A surface rich in methionine and leucine poses an awkward chemical problem: a binder has to cover greasy, flexible side chains while accommodating the polar groups scattered among them. The nucleoid-associated protein GXZ79_01485, from the Terrabacteria group, presents such a site, mostly on helices. All structures here are computed, and every effect on binding reflects a prediction model's assessment of the interface, not a measurement.

Target sequence, possibly one domain of the protein: MNPGMLNKLKKMQKEMMEAQEAIEQKEYFGKASGVTIIMQGTRQVIDVKINPEMLEEVEMLQDAILLATNDALKQIEKESEETMKQFSGGLGGFGF

Starting design, an 84-residue minibinder: SGEEEAAAAEELGREITPVVLNRIQILMNILNLPEDEKADIHSRLEAALEAAVGDPERQVEIFEEFIAEVDRVGKRVARERAAQ

Co-folded model of the target and the binder:
Amino acid sequence: MNPGMLNKLKKMQKEMMEAQEAIEQKEYFGKASGVTIIMQGTRQVIDVKINPEMLEEVEMLQDAILLATNDALKQIEKESEETMKQFSGGLGGFGF
Amino acid sequence: SGEEEAAAAEELGREITPVVLNRIQILMNILNLPEDEKADIHSRLEAALEAAVGDPERQVEIFEEFIAEVDRVGKRVARERAAQ
């Protein structure tokens, strides 16, 4: 039994907690045309910004909202996947 | 003595258990797994770690198995969301 294994697990846990907190607090800007949707990494929408010129055609506005929202979600998913890669091999690095 | 070694192993296993549970929870949260998937994985992991509490080496093997499972579930969920 590796006697330092608990310490390695605790160190990795702390690093992962810090990474999760950073993602959750980060703001992601999804943009399409004159619409910006701002999300935190928890996928909570925290702001919506619309260029008033978009109000002239409701179908274009609806499309822009859909695209901007999905753009923000895609950014979050990509960064979450990259974070998972960073930590998914961590126990393998402990020599298990 | 063998009793002292067994007690030390069980004490270490009790310290490892919450660390592993929390770490798997963090991975599942990062991957935004559905709540029912997270609850199922958590329940199975908790039972497996408790059953292995006297065997810290086995607990670490369980942790690696569950990391691989979370990764597989995460990829499946991502594919399902992209197809919707």

The binder's first helix runs along the target from M1 to Q20 and also reaches target S80 and M84. Its third helix meets target M1, M5, L9, S88 and L91. Each design is made from the current lead and compared with it, and the starting design holds that place at the outset.

The edit I16L moves the branch point of a first-helix isoleucine that only grazes target L6 and L9. Predicted binding is reduced, and the edit is dropped. The variant cannot be placed reliably on the target, so its contacts are unknown. Since the two residues are isomers, side-chain shape may be what matters.

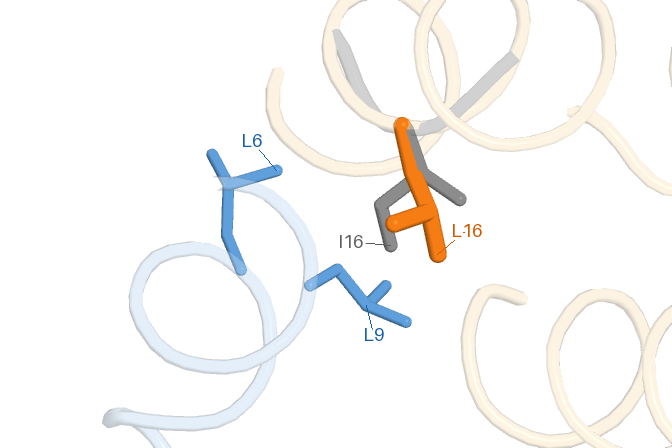
I16L laid onto the earlier pose, with the old side chain gray, the new one orange and target L6 and L9 blue. Only one of the repeated predictions is pictured each time, with dashes for its possible hydrogen bonds; only those that persist from model to model count as bonds in the text.

In the third helix, P56F puts an aromatic ring in place of a proline resting against target M1. This design underperforms in silico by a wide margin and is set aside. No dependable model of the complex emerges. The ring may be too bulky, or proline's constrained backbone may help set the start of the helix.

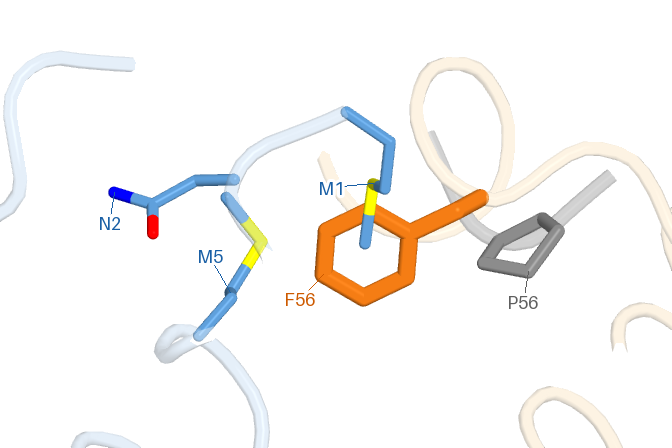
P56F laid onto the earlier pose, near target M1, N2 and M5.

I26A trims to a methyl group a first-helix side chain that lies against target M16, M17 and Q20. Predicted binding is reduced, so isoleucine stays. The variant's placement is uncertain, but alanine probably leaves the target methionines without the nonpolar cover that isoleucine supplies.

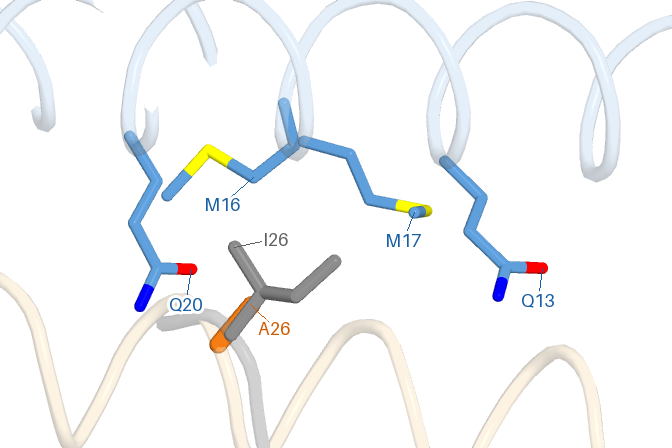
I26A beside target Q13, M16, M17 and Q20.

Binder R23, also in the first helix, leans on target M12 and M16 and hydrogen bonds to the backbone of target F87. With R23F, predicted binding is greatly improved, and this design becomes the current lead. The ring sits among target M12, Q13, M16 and F87. Binder I30 gains target M16 and binder F63 gains target M12, while binder I67 loosens from target S88. Methionine pairs well with aromatic rings and burying a charge is costly, so a nonpolar residue here is likely worth more than the lost hydrogen bond.

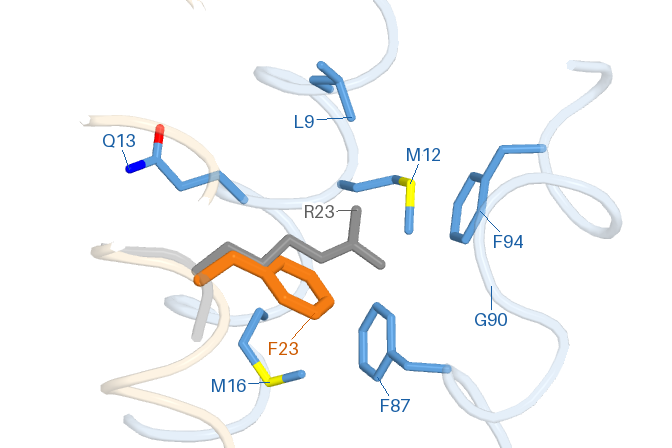
R23F among target L9, M12, Q13, M16, F87, G90 and F94.

N32S shortens a polar residue in the loop after the first helix, where asparagine lies against target R43. The design underperforms the current lead in silico and is not kept. Serine hydrogen bonds to that arginine, and binder I30 picks up target T83. These gains do not explain the outcome, though an exposed hydrogen bond competes with water and may be worth little.

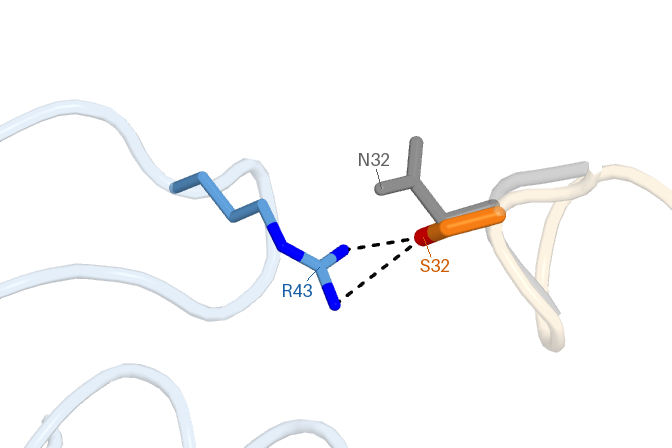
N32S next to target R43.

V19I adds a carbon to a first-helix valine in contact with target L9, K10 and Q13. Predicted binding is essentially unchanged, and valine remains. Isoleucine meets the same partners, while binder I30 loses target M16. Valine apparently already covers what is within reach.

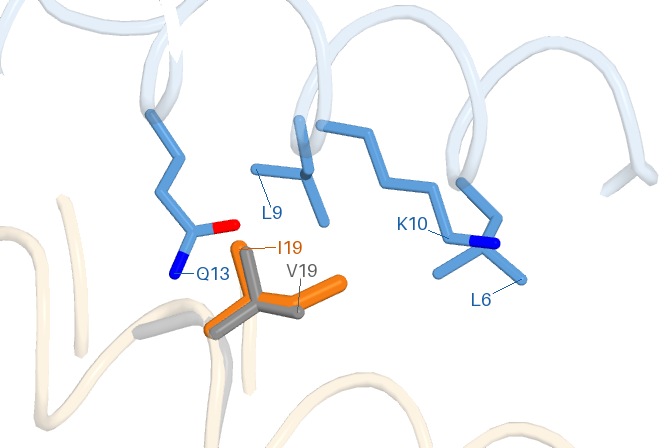
V19I facing target L6, L9, K10 and Q13.

On the third helix, E57V exchanges a glutamate that skims target M1 for a small nonpolar residue. The design performs about as well as the current lead in silico and does not replace it. Valine settles against target M1, and binder I30 slips off target M16. Closer contact with a chain terminus, which is probably mobile, seems to count for little.

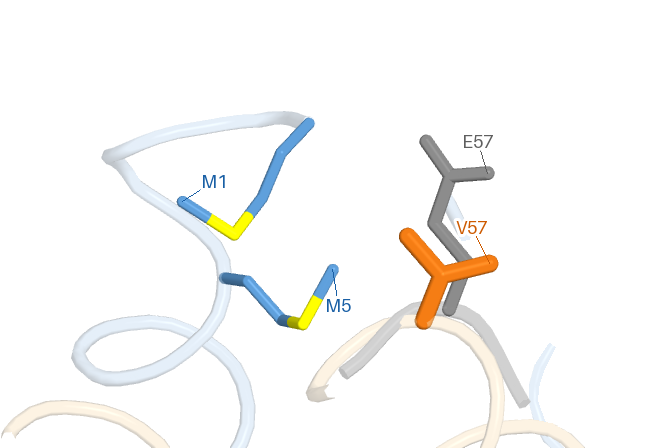
E57V near target M1 and M5.

V60F enlarges a third-helix residue that touches target M5 and L91. Predicted binding stays about the same, so the edit is left behind. The ring keeps those partners and extends to target M1, L9 and F96, with further contacts forming at binder I30 and I67. However, binder N22 loses its hydrogen bond to target Q13, and binder I30 and F63 part from target M16 and M12, respectively. The gains and losses plausibly cancel.

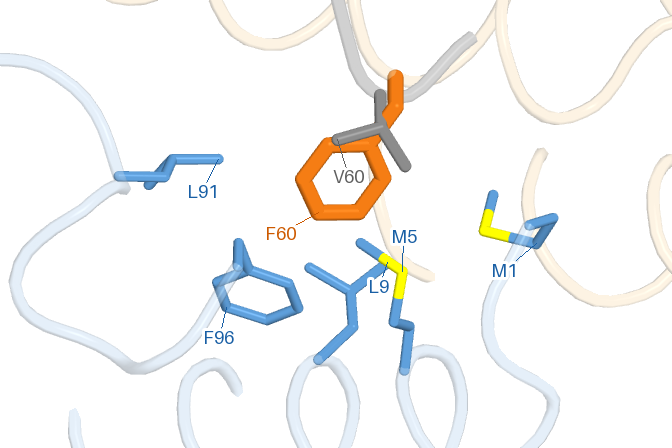
V60F among target M1, M5, L9, L91 and F96.

I67V takes a carbon from a third-helix isoleucine in light contact with target M84, F87, S88 and G90. It underperforms in silico, and the current lead stands. Valine brushes only target M84 and S88, and the hydrogen bond from binder N22 to target Q13 disappears. Isoleucine's extra reach may matter even where its contacts look marginal.

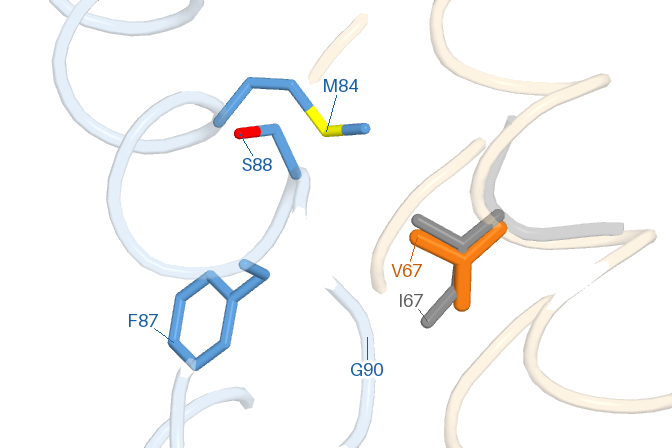
I67V beside target M84, F87, S88 and G90.

L12R brings a positive charge to the first helix, where leucine rests on target L6. There is no appreciable change in predicted binding, and leucine is retained. Arginine touches target M1 and L6, and binder I67 gains target F87 and L91, but binder L27 loses target M16 and binder V60 loses target L91. Arginine's aliphatic stem can probably stand in for leucine at this edge, with its charge left in water.

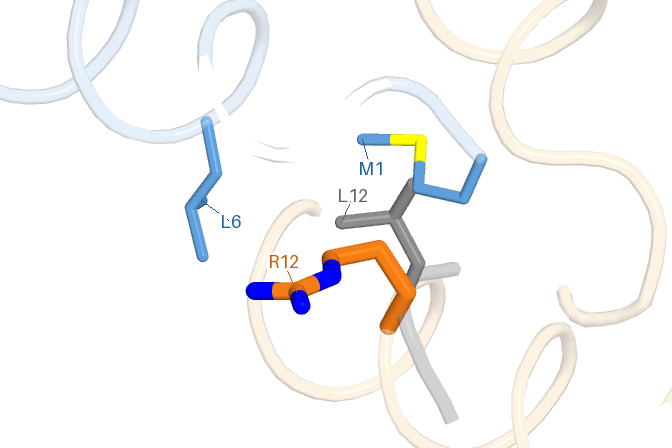
L12R alongside target M1 and L6.

L12I replaces the same leucine, in contact with target L6, with its isomer. This design is roughly level with the current lead in silico and is not adopted. Isoleucine touches target M1 instead, while binder I30 and L31 lose target M16 and S80, respectively. Together with the arginine result, this suggests a tolerant position.

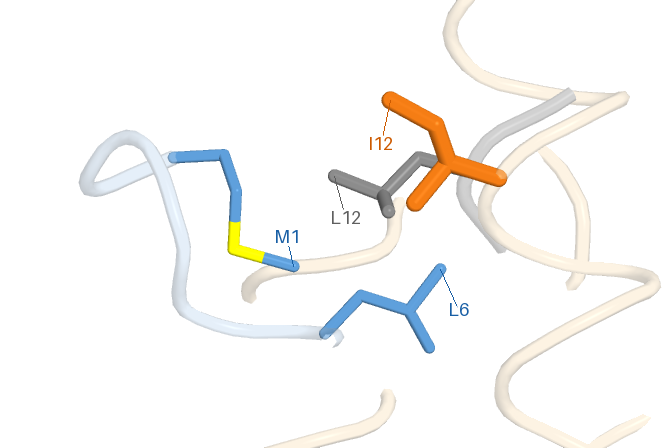
L12I with target M1 and L6.

L27Y places a phenol ring in the first helix where leucine bridges target M16 and M84. Predicted binding is improved, making R23F/L27Y the current lead. Tyrosine spans the same methionines, and binder I30 shifts from target M16 to M84, while binder L31 loses target S80 and binder V60 loses target L91. With its partners unchanged, tyrosine may help through the fit of a broad aromatic face to polarizable sulfur.

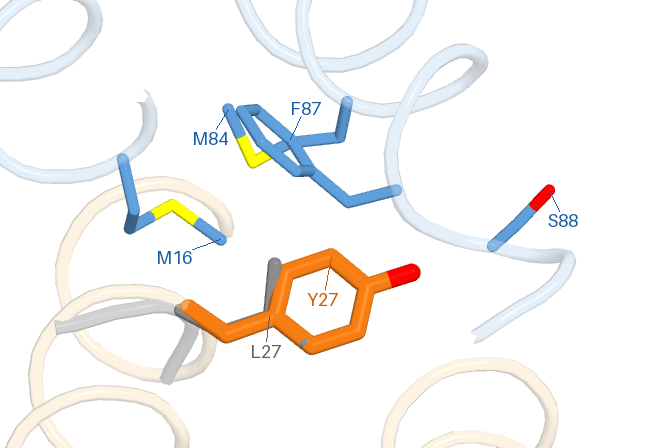
L27Y near target M16, M84, F87 and S88.

Near the end of that helix, binder I30 now lies against target Q20, S80 and M84, and I30L alters its branching. Predicted binding is sharply reduced, and isoleucine stays. Leucine keeps target Q20 and M84 but loses S80. That is a small visible change for so large an effect, and it may mean that this spot depends on isoleucine's exact shape.

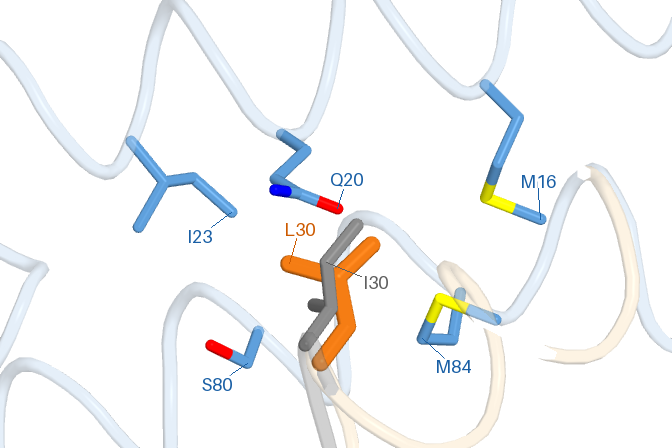
I30L among target M16, Q20, I23, S80 and M84.

I16W introduces a bulky indole where isoleucine, in the current lead, sits against target L9. The design underperforms in silico and is discarded. Tryptophan spreads over target M1, M5, L6 and L9, and binder L12 and F23 gain contacts too, but binder V19 loses target Q13 and binder F63 loses target M12. The bulk may disturb its neighbours. Since leucine also fares worse here, the preference seems to be for isoleucine's shape as well as its size.

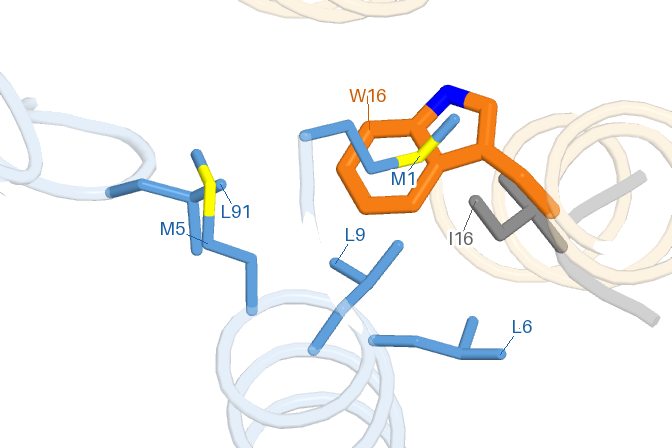
I16W beside target M1, M5, L6, L9 and L91.

D71S removes a negative charge from the third helix, at an aspartate that only just reaches target S88. It outperforms the current lead in silico, and R23F/L27Y/D71S is carried forward. Serine's contact with target S88 is equally faint, while binder I67 gains target G90. The contacts explain little, although a small neutral group may be easier to accommodate at the rim than a strongly hydrated carboxylate.

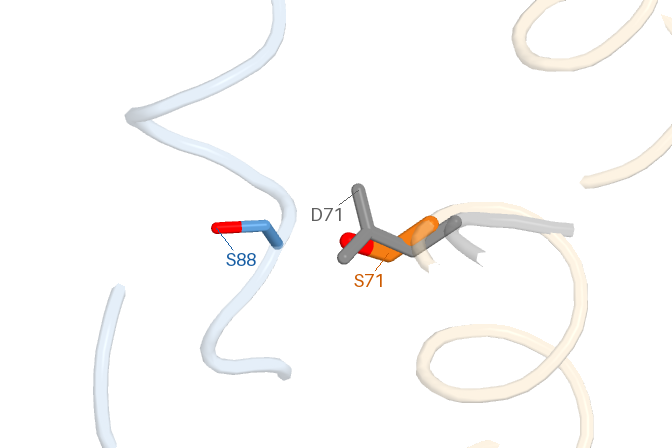
D71S next to target S88.

I67S puts a small polar residue in place of the isoleucine that now rests on target S88 and G90. Predicted binding is reduced, and the edit is not kept. Serine makes no consistent contact with the target. Binder E64 shifts from target G90 to L91, and binder N22 settles against target Q13. As with valine, the likely cost is lost nonpolar reach toward the end of the target's helix.

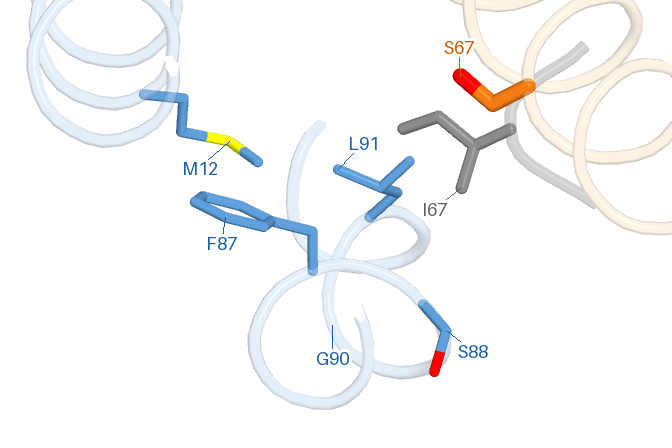
I67S with target M12, F87, S88, G90 and L91.

F23M swaps the ring lying among target M12, M16 and F87 for a flexible thioether chain. Predicted binding is effectively unchanged, and phenylalanine remains. Methionine contacts target L9, M12, Q13 and M16. This suggests that the earlier gain over arginine comes from a sizeable, uncharged hydrophobic residue and does not require a ring.

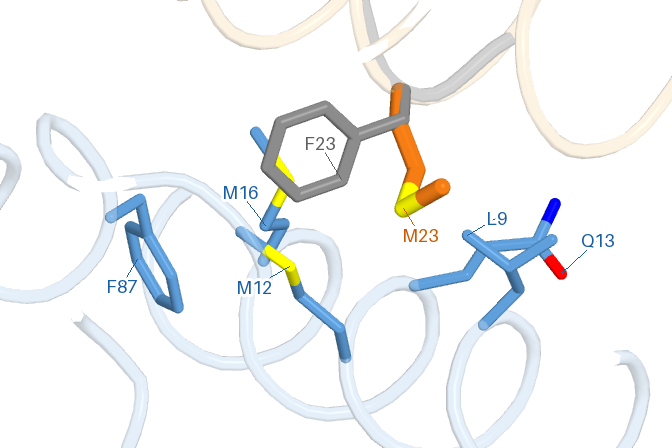
F23M among target L9, M12, Q13, M16 and F87.

The best design overall is R23F/L27Y/D71S, which far outperforms the starting design in silico and has a confidently modelled interface.

Its sequence: SGEEEAAAAEELGREITPVVLNFIQIYMNILNLPEDEKADIHSRLEAALEAAVGDPERQVEIFEEFIAEVSRVGKRVARERAAQ

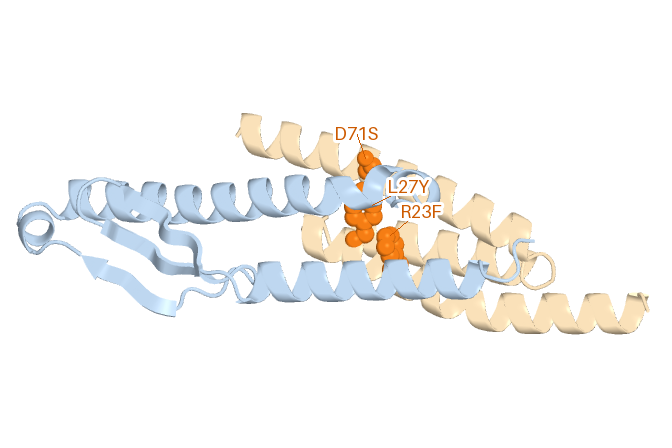
The whole final complex, with the target pale blue, the binder pale orange and the side chains of R23F/L27Y/D71S as orange spheres.

The predictions favor a binder that lays a nonpolar helical face across target M12, M16, M17, M84 and F87, with binder positions 23, 26, 27 and 30 carrying the interface. Position 23 calls for a large hydrophobic residue, with phenylalanine and methionine about equal and arginine far behind. Tyrosine is preferred to leucine at 27, and isoleucine to alanine at 26 and, strongly, to leucine at 30.

Around this core, the predictions favor isoleucine at binder positions 16 and 67, proline at 56, asparagine at 32 and serine over aspartate at 71. Binder positions 12, 19, 57 and 60 tolerate the replacements tried but gain nothing from them. They argue against a charge among the central methionines, shorter side chains at 26 or 67, bulky rings at 16 or 56, and treating leucine as interchangeable with isoleucine. Extra contacts or a new hydrogen bond are not, by themselves, grounds to expect stronger binding.